Student: My target is a diguanylate cyclase from Acidobacteriota, perhaps only one domain of it, and the binder is a minibinder of 66 residues.
Target sequence: MAARFMSHAQRLQKPLTFMLVDVDRFREVNTRFGHLAGDVVSAEIASLLKRAMRGSDAVIRYGGDEFLVILADASQADAKIVVDRAQGCLRDWNQGGHLKGFEVSLSIGVAEWTKGVTLDEVLDAADREMYASKRAAKLVSREGQPGIRARVKAASTTAPY
Starting binder sequence: RSKRLVKIIEALLRKLGGVGEIEEDDDDDYYIYVDVDDDQVVYIISMSPESASRLISRLREIMRLR

A model of the two together, with the target as the first chain:
Amino acid sequence: MAARFMSHAQRLQKPLTFMLVDVDRFREVNTRFGHLAGDVVSAEIASLLKRAMRGSDAVIRYGGDEFLVILADASQADAKIVVDRAQGCLRDWNQGGHLKGFEVSLSIGVAEWTKGVTLDEVLDAADREMYASKRAAKLVSREGQPGIRARVKAASTTAPY
Amino acid sequence: RSKRLVKIIEALLRKLGGVGEIEEDDDDDYYIYVDVDDDQVVYIISMSPESASRLISRLREIMRLR
Repeated sequence: MAARFMSHAQRLQKPLTFMLVDVDRFREVNTRFGHLAGDVVSAEIASLLKRAMRGSDAVIRYGGDEFLVILADASQADAKIVVDRAQGCLRDWNQGGHLKGFEVSLSIGVAEWTKGVTLDEVLDAADREMYASKRAAKLVSREGQPGIRARVKAASTTAPY
Repeated sequence: RSKRLVKIIEALLRKLGGVGEIEEDDDDDYYIYVDVDDDQVVYIISMSPESASRLISRLREIMRLR
């Protein structure tokens, strides 16, 4: 490790961001479409996360439906770009009709590391952000954003099932 | 969740400290399998040795592993 002088200051100054990603209703994917379909979904999520990131970033799959993304040279603003790109890739995949009557969605939490924060603390922050996103999406769906729910019901009048 | 993730990252960093611990698959992805409490399968996607060195250094600084 003798030749690390040139990158030292850059490493100490570069932003670092963590993302936690959960596949929503993954158990339902397995029960409705089988475990092979669950494996396909898990692999597709890993693939789209990889396509959304740069070569310096890491994806850690630590469960069938659970991922940690480490963005080694990225601020929280940069991570939003990664999230938007991953969501776009997922939207395209869903439009391919791979799971009849089911769209895969993700719950994602992002936390940028700041000096003095432990790994446990920044991961907890990302986890809280992910659960807040999951709760907000659930409230919107249950309370029925009138436009969104009405649009879905209007579509069902043209395609009753 | 965070505590399990910390253990996974600690195990990963110990494995990456060894030369040649990274397995390459057919798509030039790098996969590292880490045994953490019977929950095995942790991998890193699209990491060059230079990028891995930078990530390892940042994570060790955060975790204070030596």
What is this protein, and where does the binder sit?

Tutor: Diguanylate cyclases make the bacterial signalling molecule cyclic di-GMP. The site has a greasy floor of strand residues, L16, F18, L20, A58, I60, L68 and I70, with Y62 beside them. Around it lie L119 and L123 on a helix, W113 on a loop, and charged groups: K50, E66, D120 and D124. The starting binder covers this with two helices and a strand. Everything we discuss, structures and outcomes alike, is computed; nobody has measured any of it.

Student: Let's begin with helix 2 of the starting design. If we swap in the R54E mutant, does the binder hold onto the target any differently?

Tutor: Not really; predicted binding stays about the same, so the starting design remains the best design so far. R54 only grazes the target's S56, while E54 forms a salt bridge with K14. Opposite charges suit each other, but both groups probably give up water to pair, which may cancel the benefit.

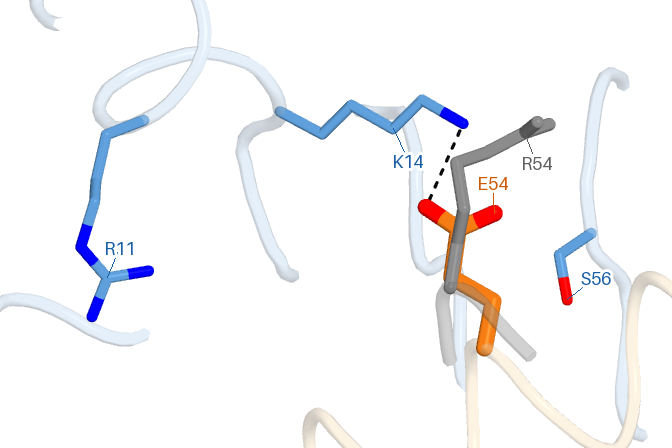
R54E in close-up, with the old side chain in gray, the new one in orange and the target's R11, K14 and S56 in blue. Here and below, any dashes link polar atoms that lie close in one sampled model; a bond that most other predictions lack is treated as absent in the text.

Student: Thinking about R4E/D27I/S46T/L59K for the binder: helix 1, a loop, strand 3 and helix 2. Worth it?

Tutor: Probably not; binding is predicted to fall a long way, and the mutant is dropped. In the best design so far, R4 hydrogen-bonds to the backbone of the target's Y62, L59 sits against F18 and I70, S46 makes slight contact near K50, and D27 has no lasting contact. The mutant's modelled pose is too uncertain to read new contacts from. L59K is a reasonable suspect, since it brings a charge to a greasy spot, but four mutations came together.

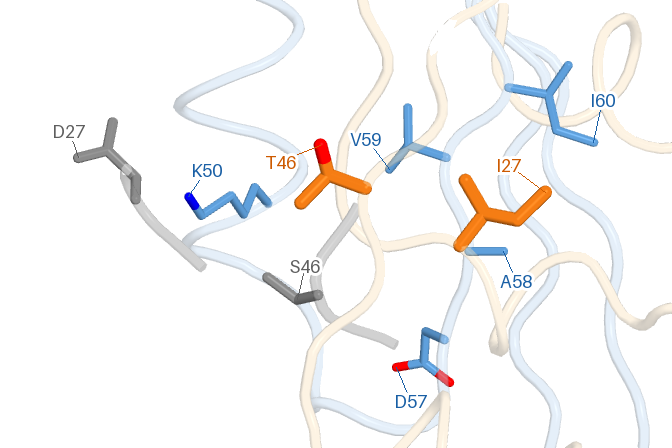
S46T and D27I, with the variant laid onto the earlier design's pose, near the target's K50, D57, A58, V59 and I60.

Student: Characterise the binding outcome of V6T, on helix 1.

Tutor: Unchanged binding, by prediction, so V6 stays. V6 rests against the target's L119 and D120. T6 keeps D120 and adds a hydrogen bond to it, but gives up L119, and neighbouring S2 loses its own hydrogen bond to D120. The likely reading is an even trade of greasy contact for polar contact.

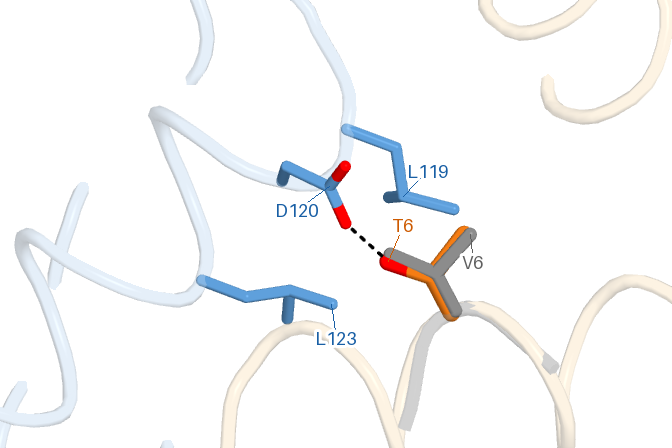
V6T in close-up beside the target's L119, D120 and L123.

Student: If we swap in I45W/L55I, on strand 3 and helix 2, does the binder hold on any differently?

Tutor: Yes, it is predicted to hold on better, and both mutations carry forward. I55 touches the target's D57, A58, I70 and A72, where L55 met only I70. W45 makes light contact with K50 and A58, much as I45 did with D57 and V59. Elsewhere S51 gains a hydrogen bond to the backbone of G55, while L5 loses L20. The wider nonpolar contact at 55 may help, but the pair was never split.

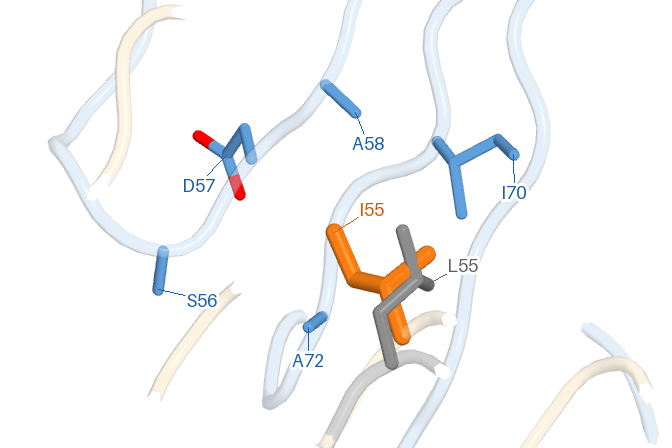
L55I in close-up, with the target's S56, D57, A58, I70 and A72.

Student: Thinking about D29N/I44L/R54H/R66E next, two strand positions, helix 2 and the C-terminal end. Worth it?

Tutor: Probably, yes. A gain in binding is predicted, and all four become part of the best design so far. L44 settles against the target's A58 and I60, where I44 only brushed V59. N29 gives up D29's salt bridge with K50, H54 swaps R54's salt bridge with D73 for a hydrogen bond, and residue 66 has no lasting contact either way. Greasy contact from L44 plausibly outweighs the lost charge pair, though the set doesn't isolate it.

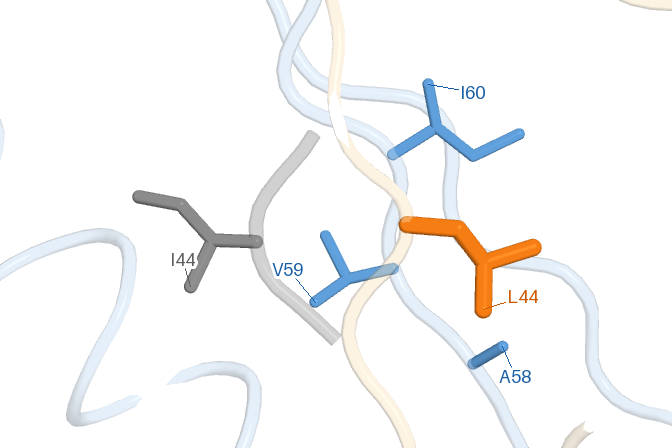
I44L, with the old binder laid onto the new pose, near the target's A58, V59 and I60.

Student: Characterise the binding outcome of S46V, also on strand 3.

Tutor: Improved binding, by prediction, and this time one mutation accounts for it. S46 has only slight contact with the target's D57 and A58; V46 sits firmly against A58. Around it, W45 trades M53 for R61, M47 picks up M53, and L44 loses A58. A nonpolar side chain probably suits A58 better than serine's hydroxyl does. V46 stays.

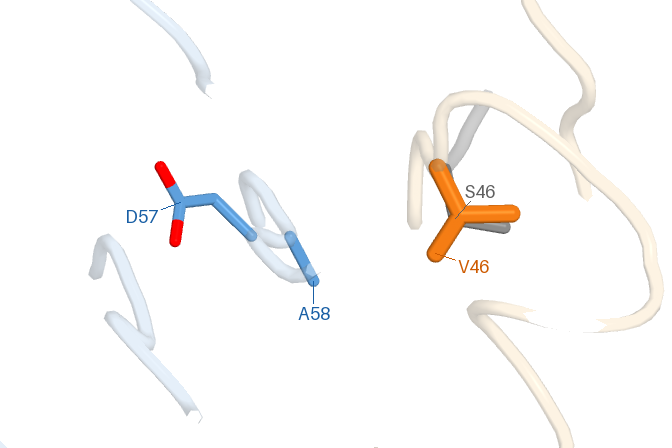
S46V in close-up, with the target's D57 and A58.

Student: If we swap in I62Y on helix 2, does the binder hold onto the target any differently?

Tutor: Not really; the prediction is about the same, so I62 stays. I62 touches the target's F18, W113, T118 and L119, while the tyrosine keeps W113 and adds L16 but loses the rest. V42, L44 and I55 each gain a contact, and L59 loses I70. The aromatic ring probably finds enough greasy surface to make up for what it leaves.

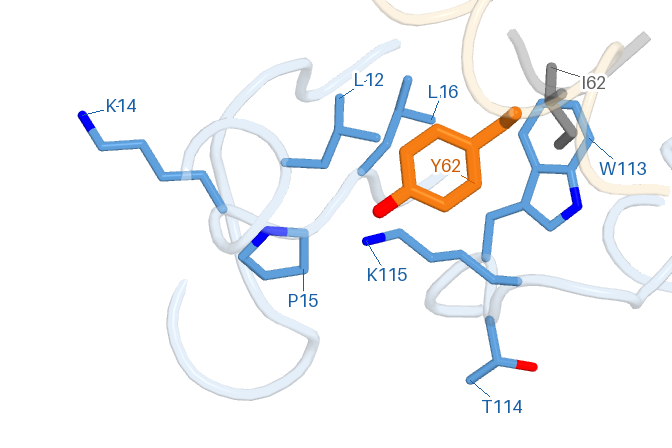
I62Y in close-up, among the target's L12, K14, P15, L16, W113, T114 and K115.

Student: Thinking about R4K/L5M/Y43Q/L65H for the binder, two mutations on helix 1, one on strand 3 and one on helix 2. Worth it?

Tutor: Probably not; binding is predicted to fall, and the best design so far stands. K4 lies against the target's Y62 but loses R4's salt bridge with E66. M5 keeps L20, Y62 and L123 but not L68, and H65 leaves T118. Q43 still pairs backbone to backbone with R61, as Y43 does. Lost charge pairing and lost greasy contact both fit the drop, and nothing here separates them.

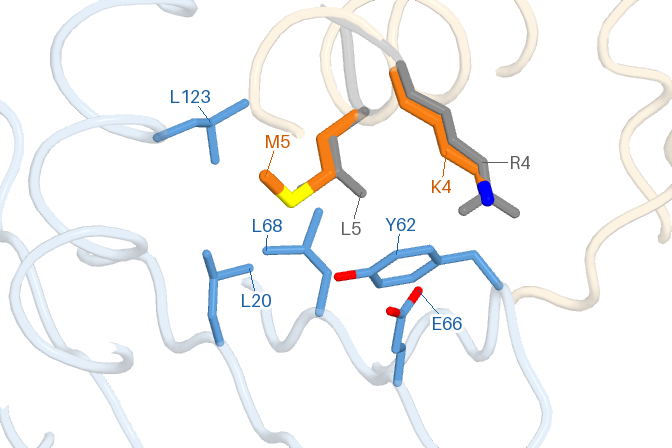
L5M and R4K in close-up, with the target's L20, Y62, E66, L68 and L123.

Student: Characterise the binding outcome of L5Q/L12F/L59I/E66Q, which touches both helices and the C-terminal end.

Tutor: Strongly impaired binding, by prediction, so none is kept. L5 sits among the target's L20, Y62, L68 and L123; Q5 keeps only Y62, plus a hydrogen bond to the target's E66. I59 holds F18 but not I70. F12 and Q66 do gain contacts, with I60 and T118. The whole pose shifts, and S2 loses D120, L123 and D124. Polar glutamine probably fits that greasy pocket poorly, but the blame is shared.

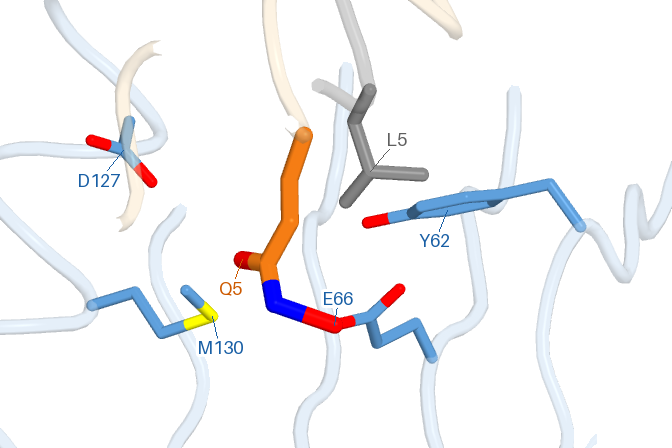
L5Q, with the old binder laid onto the new pose, near the target's Y62, E66, D127 and M130.

Student: If we swap in M63I on helix 2, does the binder hold on any differently?

Tutor: Not really; about the same is predicted, and M63 stays for now. Methionine and isoleucine, both nonpolar, each rest against the target's L119. The binder's E66 also gains T118 and a hydrogen bond to the backbone of L119, and I55 gains D57. The contacts don't explain why those extras bring no predicted gain.

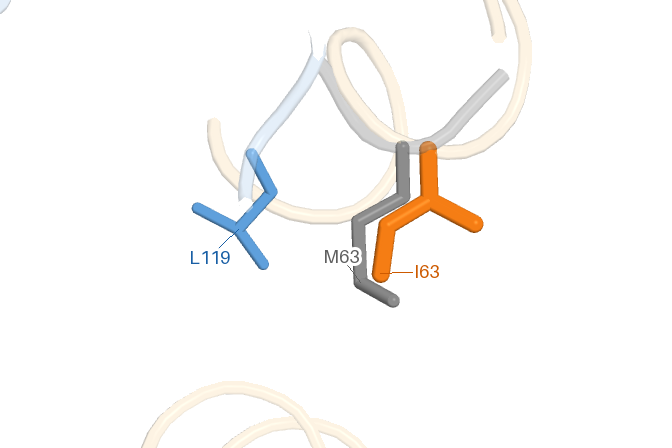
M63I in close-up, with the target's L119.

Student: Thinking about L5I/S51L/L59R, one mutation on helix 1 and two on helix 2. Worth it?

Tutor: Probably not; a large fall in binding is predicted, and the mutant is set aside. Before the change, L5 fills the pocket of L20, Y62, L68 and L123, S51 hydrogen-bonds to the backbone of G55, and L59 covers F18 and I70. Again the new pose is too doubtful to read. Arginine's charge probably sits badly beside F18 and I70, yet leucine at 51 also gives up a hydrogen bond, so no single culprit emerges.

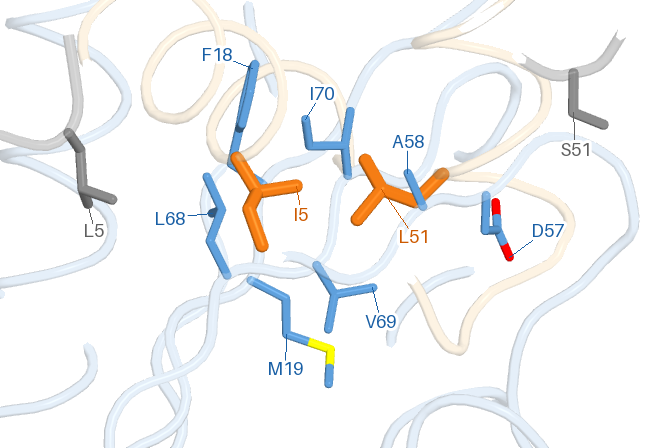
L5I and S51L, with the variant laid onto the earlier design's pose, near the target's F18, M19, D57, A58, L68, V69 and I70.

Student: Characterise the binding outcome of R1S/V6T/V42A/M47K: the N-terminus, helix 1, strand 3 and the loop after it.

Tutor: Improved binding, by prediction, and all four carry forward. K47 keeps M47's contact with the target's M53 and G55 and adds a hydrogen bond to the backbone of K50. A42 still touches Y62. S1 loses R1's salt bridge with D127, and T6 has only faint contact with L119, D120 and L123. K3's backbone gains a hydrogen bond to D120. K47's added bond is a plausible contributor, not a proven one; V6T made no difference alone in the starting design.

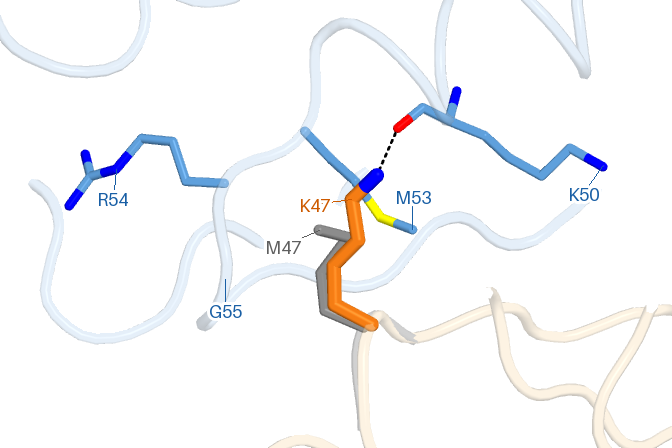
M47K in close-up, with the target's K50, M53, R54 and G55.

Student: If we swap in R4W/L5Y/W45M/V46Y, on helix 1 and strand 3, does the binder hold on any differently?

Tutor: Yes, it is predicted to lose hold, so the best design so far is unchanged. Y46 barely meets the target's A58, which V46 covers. Y5 gains L20 but loses Y62 and L123. W4 lies on Y62 without R4's slight contact with E66. M45 keeps W45's contacts and adds A46. S2 and K3 both lose their hydrogen bonds to D120, though T6 gains one. Bulkier, more polar tyrosines may fit less well at 5 and 46, but the set is mixed.

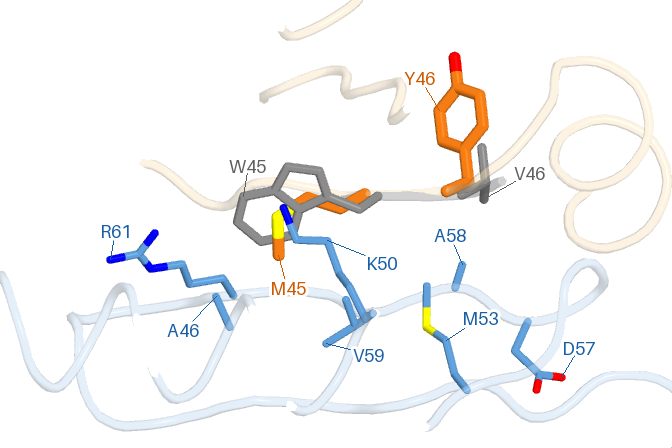
W45M and V46Y in close-up, with the target's A46, K50, M53, D57, A58, V59 and R61.

Student: Thinking about L44Y/L65V, on strand 3 and helix 2. Worth it?

Tutor: Probably not; binding is predicted to fall a long way, and both mutations are dropped. Y44 actually keeps I60 and adds A58. V65 loses L65's contact with W113, L12 loses I60, and D25 loses its salt bridge with K50, while L5 and I55 gain contacts. Those losses point the right way, but the contacts don't account for so large a drop.

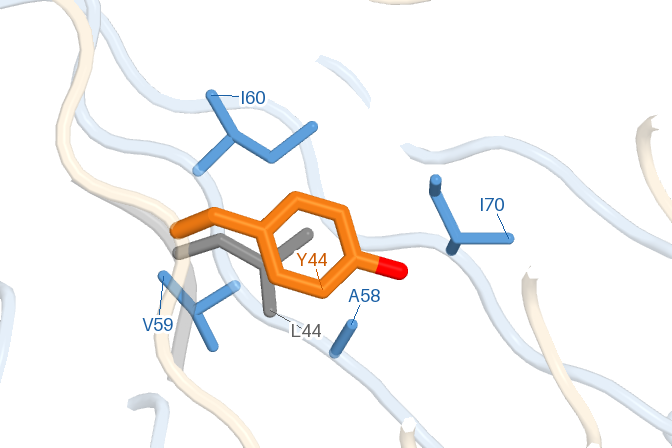
L44Y in close-up, with the target's A58, V59, I60 and I70.

Student: Characterise the binding outcome of S2A/R58L/I62G, one on helix 1 and two on helix 2.

Tutor: Unchanged binding, by prediction, so none is adopted. A2 loses S2's hydrogen bond to D120 but keeps L123 and D124. L58 gives up R58's salt bridge with D73 and its hydrogen bonds to the backbone of K14 and P15, gaining L16 and A72. G62 has almost no side chain and makes only faint contact with W113. Since R4, L5 and T6 gain contacts, gains and losses may roughly cancel.

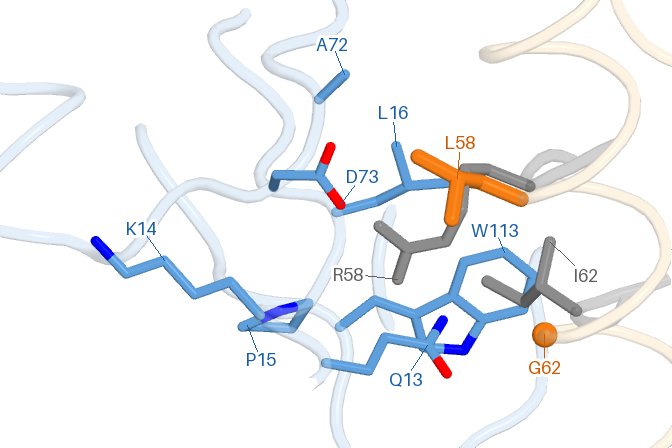
R58L and I62G in close-up, among the target's Q13, K14, P15, L16, A72, D73 and W113.

Student: If we swap in D28G/R58L/M63I, on strand 2 and helix 2, does the binder hold on any differently?

Tutor: Yes, it is predicted to hold on better, and all three carry forward. L58 rests on the target's L12 in place of R58's polar contacts with K14, P15 and D73. I63 stays on L119, and the binder's E66 gains a hydrogen bond to L119's backbone. Residue 28 has no lasting contact before or after. Nonpolar L58 may suit L12, but M63I alone changed nothing earlier, and the trio leaves the credit open.

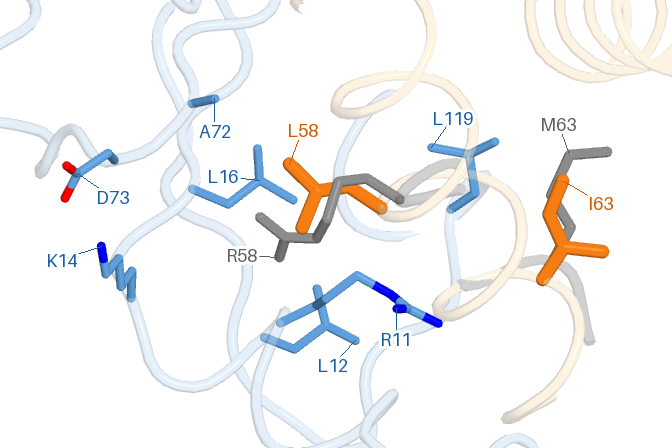
R58L and M63I in close-up, among the target's R11, L12, K14, L16, A72, D73 and L119.

Student: Thinking about L5F/D27E/A42S/E66D, on helix 1, a loop, strand 3 and the C-terminal end. Worth it?

Tutor: Probably not; binding is predicted to fall, and the best design so far holds. F5 reaches more of the target, including L20, I60 and F67, but loses L123. E27 loses D27's salt bridge with K50, S42 barely meets Y62, and D66 keeps T118 but not the hydrogen bond to L119's backbone. S2 and K3 also lose theirs to D120. Aspartate's shorter side chain may explain the loss at 66, though not the whole result.

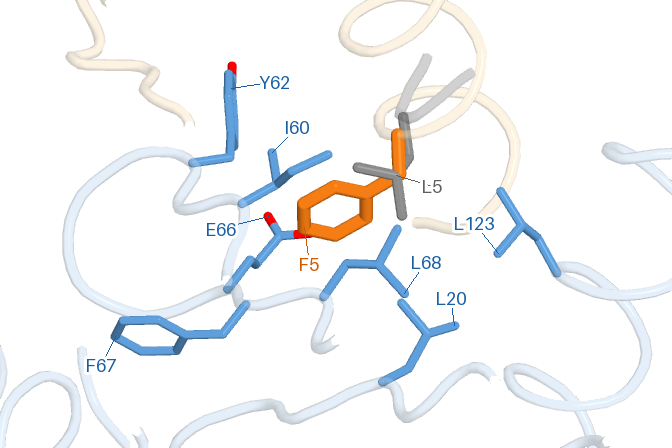
L5F in close-up, with the target's L20, I60, Y62, E66, F67, L68 and L123.

Student: Characterise the binding outcome of T6F/N29D/E61L/R64V, on helix 1, strand 2 and helix 2.

Tutor: Impaired binding, by prediction, so the mutant isn't kept. F6 sits on L119 and D29 forms a salt bridge with K50, both apparent gains. But L61 keeps only L12, losing E61's hydrogen bond to H8; V64 loses R64's faint touch on A3; and S2 and K3 lose D120. Leucine can't replace glutamate's polar contact, which may matter here, but the four weren't separated.

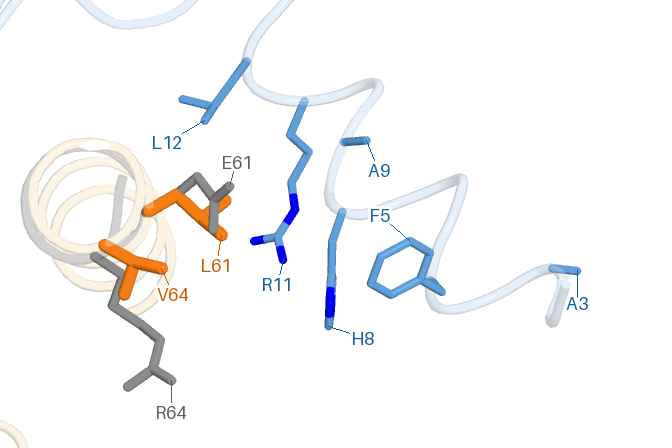
E61L and R64V in close-up, with the target's A3, F5, H8, A9, R11 and L12.

Student: So which design comes out on top?

Tutor: The D28G/R58L/M63I mutant, which carries every mutation kept before it. Its predicted binding is far better than the starting design's, and its modelled interface is confident.
Final binder sequence: SSKRLTKIIEALLRKLGGVGEIEEDDDGNYYIYVDVDDDQVAYLWVKSPESASHIISLLREIIRLE

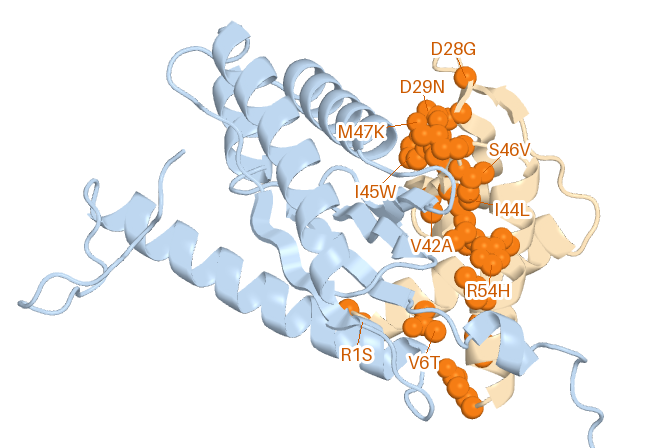
The whole final complex, with the target in pale blue, the binder in pale orange and the side chains that differ from the start as orange spheres.

Student: What does this target want from a binder?

Tutor: The predictions favor nonpolar side chains over the greasy floor. Leucine is favored at 5, facing Y62, L68 and L123, and at 59, facing F18 and I70. Every set that replaced either one did worse, though always with other changes. On strand 3 they favor L44 on I60, W45 along K50, V59 and R61, and V46 on A58; only V46 was shown to help by itself. I55 and L58 came in with gaining sets.

Around the rim, polar partners are favored: R4 for E66, S2 and K3's backbone for D120, K47 for the backbone of K50, S51 for the backbone of G55, E61 for H8, and the binder's E66 for the backbone of L119. Some spots are forgiving: V6T, I62Y and M63I each made no difference alone.

What to avoid, with some doubt because the changes came in groups, is a charged or polar side chain at 5 or 59, or tyrosine at 44 or 46. Nor should a new salt bridge be counted as a gain: R54E added one for nothing, and D29's bridge to K50 was lost in a better set and regained in a worse one.